Side-chain replacements in a nanobody against phage L5 Gene 1 protein

The target is the Gene 1 protein of Mycobacterium phage L5.

Target sequence: MHGTRSSAHWSTQPGKFDVLNLRMTFESSSAYEIPDLRPTDFVPAYLAAWNMPRHRDYAAKNGGALHFFLDDYRFETAWSSPERLLDRVKQVGAALTPDFSLWTNMPKAAQLWNVYRSRWCGAYWQSEGIEVIPTACWATPDTFDFCFDGIPMGSTVAISSMGIRSSKVDQELFRYGLRELIDRTQPQLLLAYGQLRHCDDMDLPEVREYPTYWDRRRKWVTADGRPGK

Starting nanobody, numbered sequentially along the chain: QVQLVESGGGMVQPGGSLRLSCAASGFLVRYQVMSWVRRAPGKGPEWVSTIIPGDGFTYYADSVKGRFTISRDNAKNTLYLQMNSLKPEDTALYYCARYDYGSSGRGGMDYWGQGTQVTVSS

The two are predicted to dock like this:
């Protein structure tokens, strides 16, 4: 019953009516029809923020990938103007999926929508020949019903470390979701934005840590590998 | 409009008990991470306890573990903190707060009430 009613009638109207990006839909095994991503073995040498042109230039030349560990409004255009911003993604050739936020204060429908948008962007970029690394996000355990949908088995998968660095509550919630991610998707490699602290006792796959923006600013001060001599 | 109204504070002698209540409106406590936080005179905020949705997992600061119990009544949309074996160092203004969590960012409290005073003195 899929398909024909969705693409012609309400998603292709002139102008501003395709705000849901329904001109393109992608294969899904999810009960929520969240797009499936193809697995990747890619390991970026560098992560460049979506909104930093000089970092994107560097990543393009040095085997890097785009990341979206930013406030959501800074990368909303990846969803709202996907065709217009496609060249930015192609410039680098590899990208993490956008991590549209899952917050416990959001209605579950909005959280589910943000997971859909993340996977949709990834599937769109894969259809254009871009190397895509799924980014996993979660909130409370009740989001596990949908928040890992579309992440393929055995892939390189990206996470942020930001959700584990604050309170004991954050640590427990982060660890629970991380365990669930590993159990459900069995990543061959985890890419962590920042340091993945408080997980030393967990049975993790291989982890590669990437510096945050603030970590890079510290590295500028110590670029020769030694504190300012 | 999210609103949290704490009640149940008062004066009590050491070793006594109090039950704090937090009436919530504008959202359902059933679906939210809810916390108690306290501010003693001259001190910054101190996390006390948190309850998360689902199976009722609860977490406590070491200073109150075994003495305090967080709970909620989803039908009344109300959060509770049962405080037993109270000590003078528990004297503080107690706030009920909604905690906002996501794996990609710092968690934190997005709403809290005006608080209810607990005073433990002989």

Every structure and every effect on binding described here is computed by a predictive model, and none is measured.

The first mutant carries D100V, in the binder's CDR3 loop, and predicted affinity increases greatly. The aspartate lies against target W103 and N105, hydrogen bonding to the N105 side chain and the backbone of T104 and N105. Valine gives up those bonds but keeps the same neighbours. A likely inference is that the bonds do not repay the cost of stripping water from a charged group here. D100V is carried forward.

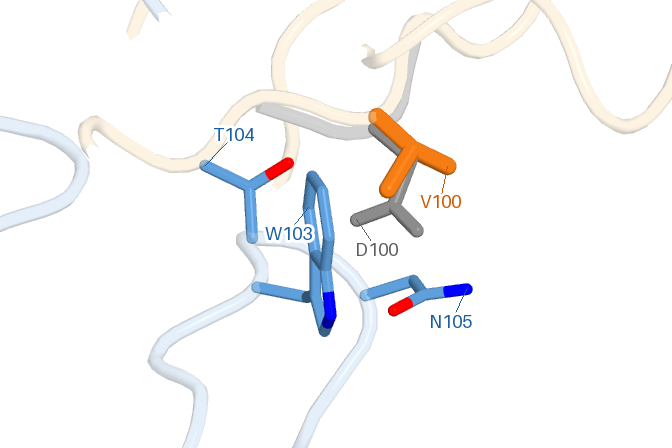
D100V beside target W103, T104 and N105, with the old side chain gray, the new one orange and target residues blue. Throughout, dashed lines are the polar contacts of just the one model drawn; some don't hold up in repeat predictions, and the text doesn't count them.

The CDR3 replacements G102S and G105S together leave predicted affinity about the same. Both glycines only graze the target, whereas both serines rest against its W103, and binder S102 hydrogen bonds to the backbone of target L102. The added contacts bring no clear benefit, and the pair is not kept.

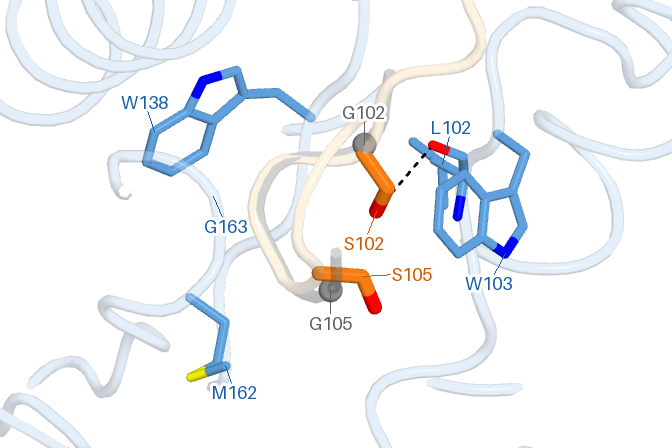
G102S and G105S with target L102, W103, W138, M162 and G163.

R106G, also in CDR3, is level with the best design so far by the score. Arginine leans on target M162, while glycine instead makes a backbone hydrogen bond to target R165. The long side chain appears dispensable, but this mutant is not adopted.

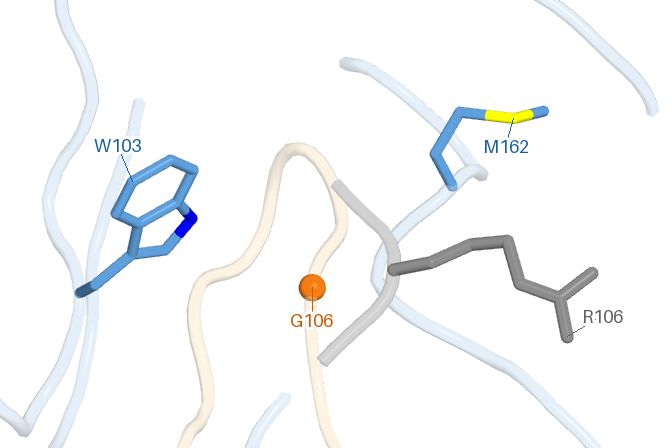
R106G near target W103 and M162.

Combining G102S with R106G is expected to enhance affinity slightly. The serine settles against target W103, and the glycine makes only glancing contact. Nearby, binder Y101 gains a hydrogen bond to the target G163 backbone, and the backbone of binder G107 gains one to target D170. The loop may sit a little better, though neither replacement can take the credit alone. Both join D100V in the best design so far.

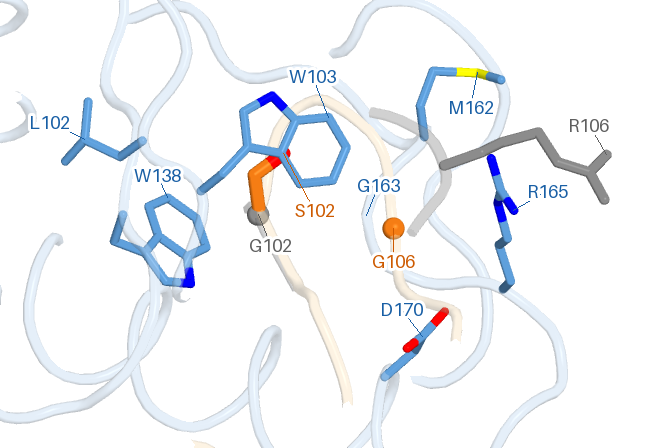
G102S and R106G among target L102, W103, W138, M162, G163, R165 and D170.

With V100T and G105N, predicted affinity is essentially unchanged. Threonine, branched like valine, keeps the contacts with target W103 and N105. The asparagine trades glycine's backbone bond to target R165 for a hydrogen bond to target S101 and contact with W103. Binder position 100 seems to tolerate a small, uncharged polar residue, at least in this pairing. Neither replacement is kept.

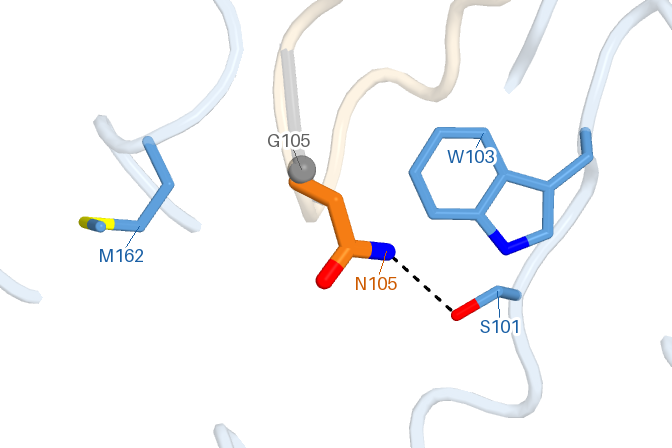
G105N with target S101, W103 and M162.

The CDR3 mutant M109Y is slightly superior by the score. Neither methionine nor tyrosine touches the target consistently, so the contacts do not explain the gain. An effect on the loop's shape is possible. M109Y is carried forward.

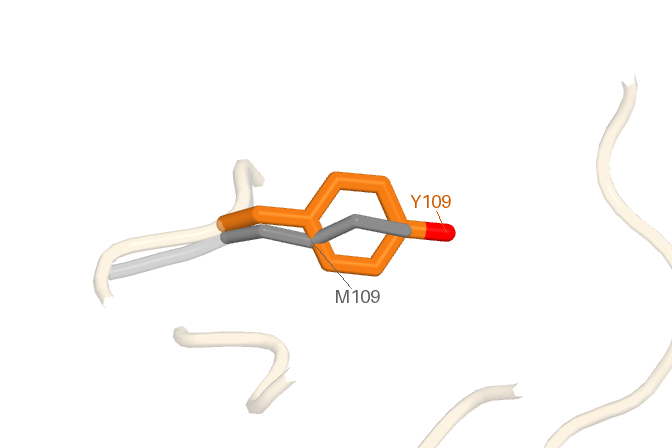
M109Y, with no target residue close enough to be drawn.

Y101M, in CDR3, is expected to reduce affinity greatly. The tyrosine fits among target A139, G163, D170 and L173 and hydrogen bonds to the backbone of G163 and F174. Methionine retains the main-chain bonds to target T104 and touches T104, V169 and L173, but loses the bonds to G163 and F174. Binder W47 also loses contact with target K168 and V169. A flexible chain with no hydroxyl probably cannot both fill this site and satisfy its polar groups. Tyrosine stays.

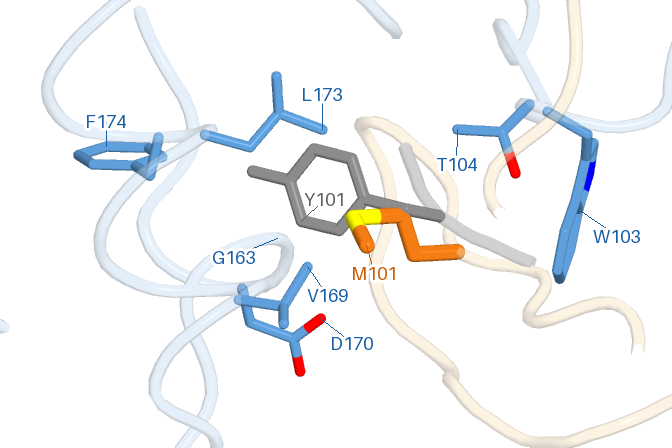
Y101M among target W103, T104, G163, V169, D170, L173 and F174.

Pairing Y59H in CDR2 with Y99L in CDR3 makes little difference to predicted affinity. Histidine keeps the contact with target E172 and adds a hydrogen bond to Y176. Leucine preserves the backbone bond to target T104 but loses tyrosine's hydrogen bonds to S167 and D170. Binder Y109 and W112 also pick up contacts at the target's C terminus. Gains may offset losses, or both may be minor, and the pair is set aside.

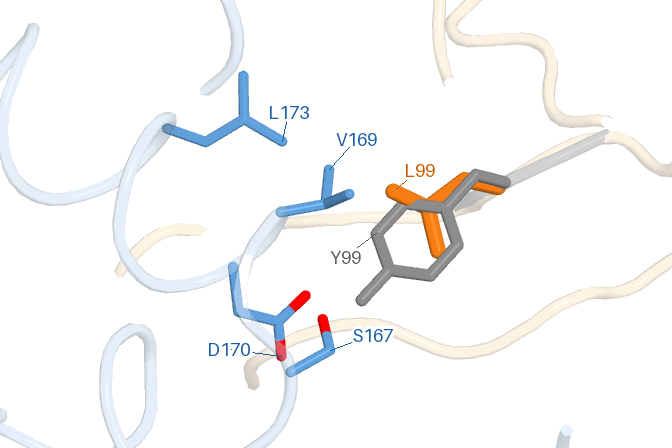
Y99L with target S167, V169, D170 and L173.

G106R restores the starting arginine and is about equal to the best design so far by the score. Glycine's backbone bond to target M162 disappears, and arginine only brushes target W103, M162 and S166. The backbone of binder G107 switches its bond from target D170 to S166. Either arrangement seems acceptable, and glycine remains.

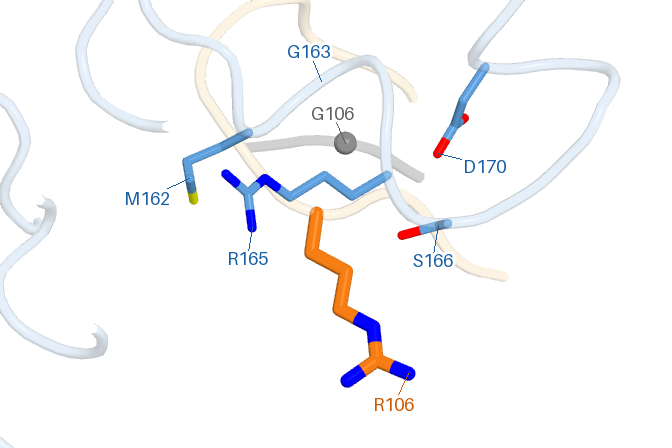
G106R near target M162, G163, R165, S166 and D170.

With V100D, predicted affinity decreases. Aspartate again hydrogen bonds to target T104 and N105, while binder V33 loses contact with T104. This agrees with the first mutant in a different background: the residue making more hydrogen bonds fares worse, plausibly because its charge is partly buried. Valine is retained.

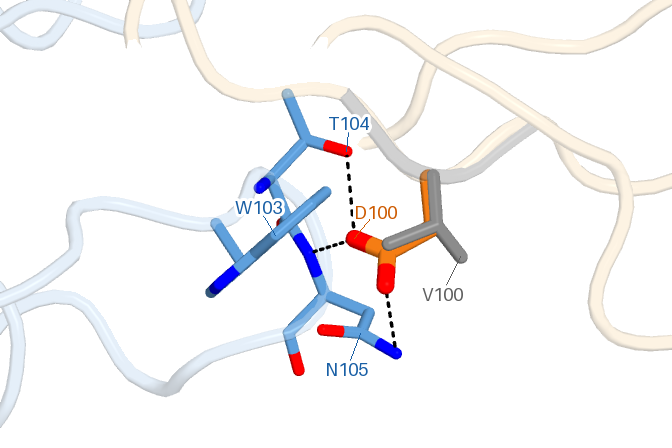
V100D beside target W103, T104 and N105.

The mutant carrying Y101L and S102G is inferior by the score. Leucine still meets target D170 and L173, but loses tyrosine's contact with A139 and its bonds to the G163 and F174 backbone. Glycine gives up serine's firmer contact with target W103. The resemblance to Y101M points toward the missing tyrosine, although this pair alone cannot assign the loss. Neither replacement is kept.

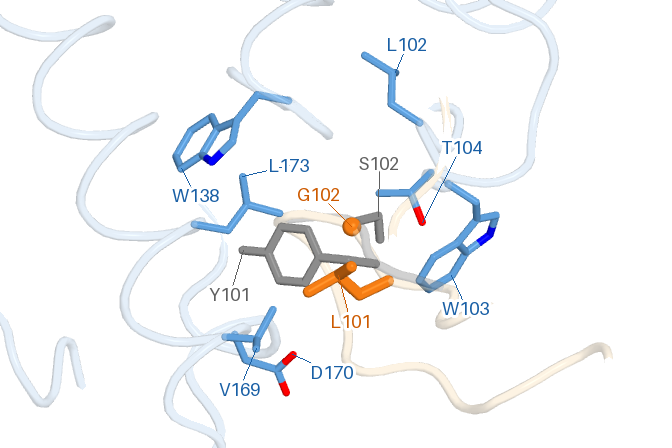
Y101L and S102G among target L102, W103, T104, W138, V169, D170 and L173.

S102G alone leaves predicted affinity about where it is. Contact with target W103 loosens, while the backbone of binder S104 gains a bond to target S160. The serine at binder position 102 thus seems to contribute little by itself, which suggests that Y101L accounts for most of the preceding loss. The best design so far keeps S102.

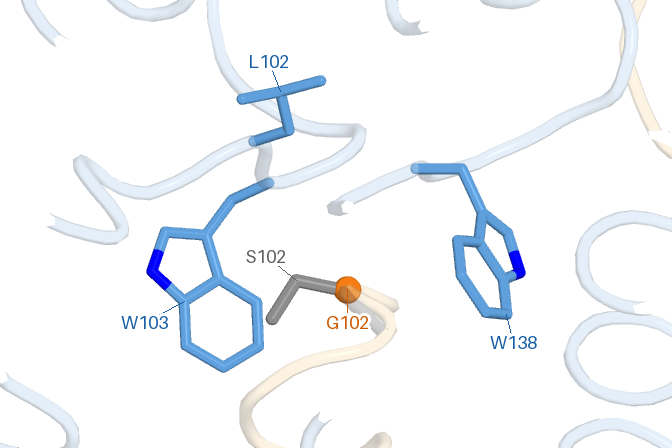
S102G with target L102, W103 and W138.

Together, G105D and G106K are expected to reduce affinity slightly. The aspartate touches target W103 but sits near the like charge of target D71. The lysine lies against target S166 and lacks glycine's backbone bond to M162, and binder G107 loses its bond to target D170. Charge repulsion or a shifted loop could be responsible. Both glycines stay.

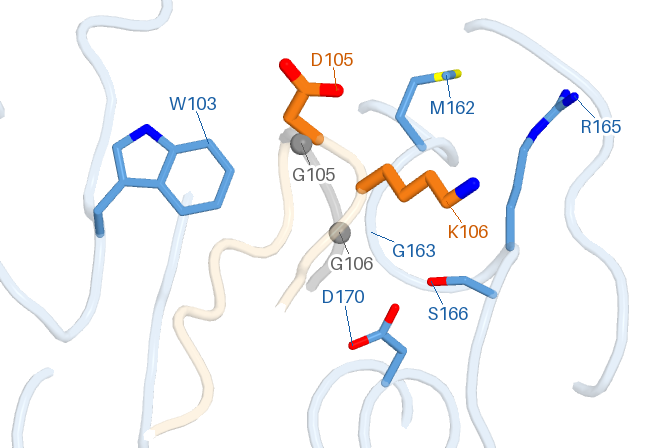
G105D and G106K near target W103, M162, G163, R165, S166 and D170.

For Y101H with S102F, predicted affinity decreases slightly. Histidine keeps a ring against target G163, D170 and L173 and hydrogen bonds to D170, but loses tyrosine's bonds to the G163 and F174 backbone. Where serine meets only target W103, phenylalanine also covers target S101, L102 and C137. The retained ring or this broader contact may explain why the penalty is milder than in the methionine and leucine mutants. The pair is not adopted.

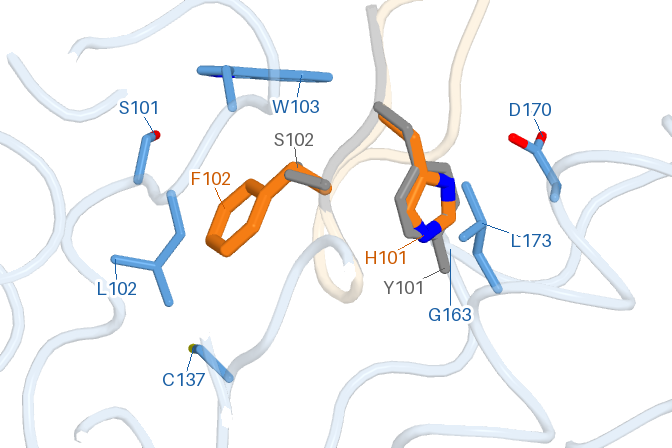
Y101H and S102F among target S101, L102, W103, C137, G163, D170 and L173.

Y99R is inferior to the best design so far by the score. Arginine forms a salt bridge with target D170, in place of tyrosine's hydrogen bonds to S167 and D170 and its contact with V169. Binder Y101 also loses its bond to the target F174 backbone. Since leucine is tolerated here alongside Y59H, the cost may come more from accommodating a long, charged side chain than from losing tyrosine. Y99 remains.

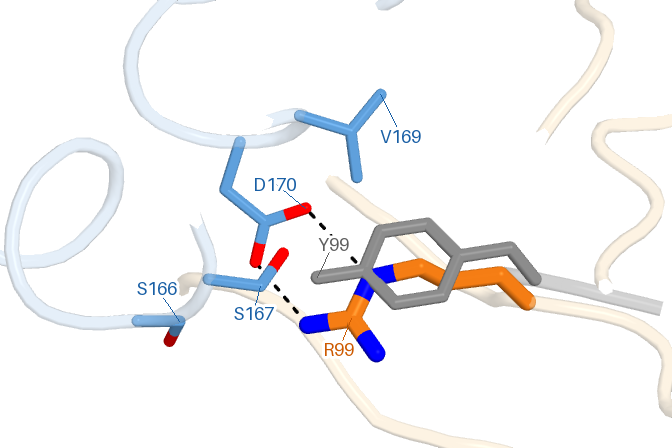
Y99R with target S166, S167, V169 and D170.

G105S has no appreciable effect on predicted affinity. Unlike the loosely placed glycine, serine rests on target W103 and makes a backbone bond to R165, while binder S103 loses contact with target F174. Once more, extra contact from this position yields no gain, and glycine is kept.

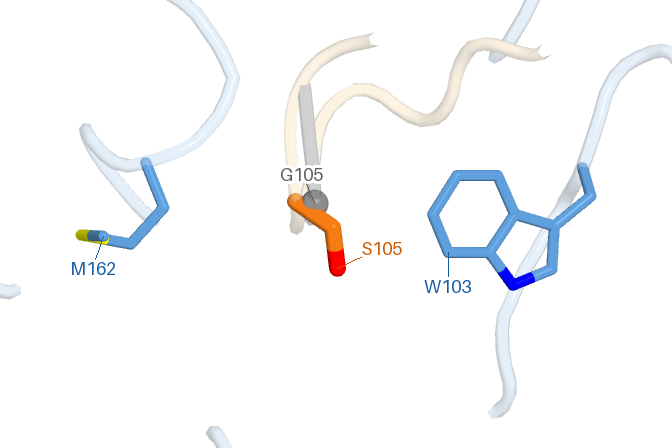
G105S near target W103 and M162.

The combination of Y31N in CDR1 and F57Y in CDR2 is on a par with the best design so far by the score. Binder residue 31 only skims target T104 in either form. The new tyrosine keeps phenylalanine's contacts with target P141 and Y176 and adds a hydrogen bond to Y176, perhaps one that water could supply equally well. Neither replacement is carried forward.

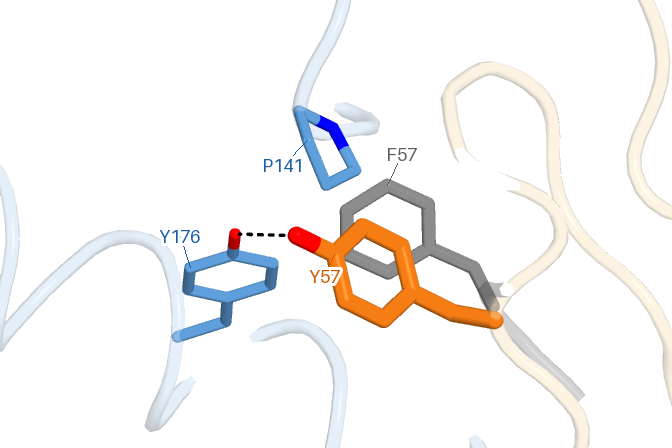
F57Y beside target P141 and Y176.

With F57Y alone, predicted affinity holds steady. The ring still lies against target P141 and Y176, but now binder Y59 supplies the hydrogen bond to Y176. The site appears to accept either aromatic ring, with no reward for the hydroxyl, so phenylalanine stays.

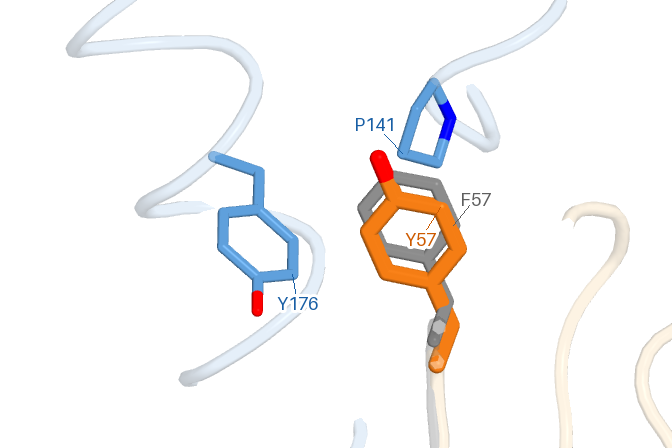
F57Y as a single replacement, with target P141 and Y176.

The best design overall carries D100V, G102S, R106G and M109Y, and its predicted affinity is far higher than that of the start. Its interface is modelled with confidence.

Final sequence: QVQLVESGGGMVQPGGSLRLSCAASGFLVRYQVMSWVRRAPGKGPEWVSTIIPGDGFTYYADSVKGRFTISRDNAKNTLYLQMNSLKPEDTALYYCARYVYSSSGGGGYDYWGQGTQVTVSS

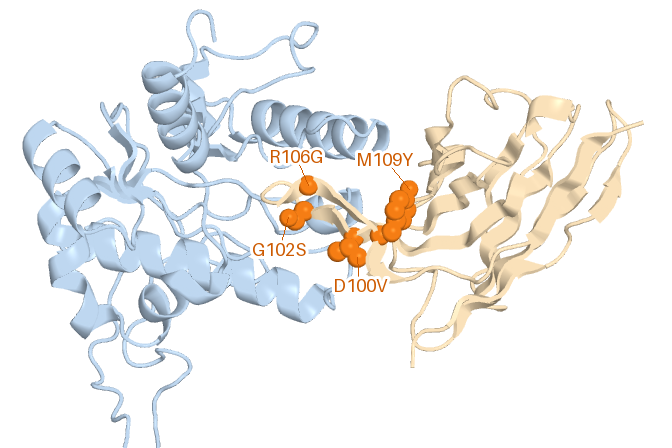
The whole final complex, with the target pale blue, the binder pale orange and the side chains that differ from the start as orange spheres.

The predictions favor a binder whose CDR3 lies between the target's W103 to N105 loop and its K168 to F174 helix. Binder positions 100 and 101 matter most among those varied. Position 100 favors a small, uncharged, branched side chain such as valine against target W103 and N105. Position 101 favors tyrosine, whose ring fits among target A139, G163, D170 and L173 while its hydroxyl reaches the target backbone. At binder position 99, tyrosine suits target S167, V169 and D170, though it may not be essential.

Other modelled contacts come from positions that are never varied, so their preferences are unknown. Binder S103 bonds to the backbone of target W138 and G163, binder W47 and T50 meet target V169, and binder I52 meets target T140, P141 and L173. Among the lesser changes, serine at binder position 102 paired with glycine at 106 gives a slight predicted gain, as does tyrosine at 109, while position 57 accepts phenylalanine or tyrosine.

In the binder, the predictions disfavor aspartate at 100, arginine at 99, methionine and probably leucine at 101, and, more mildly, the pairs H101 with F102 and D105 with K106. An added hydrogen bond or salt bridge is not enough to raise predicted affinity against this target, particularly when it brings a charge into the middle of the interface.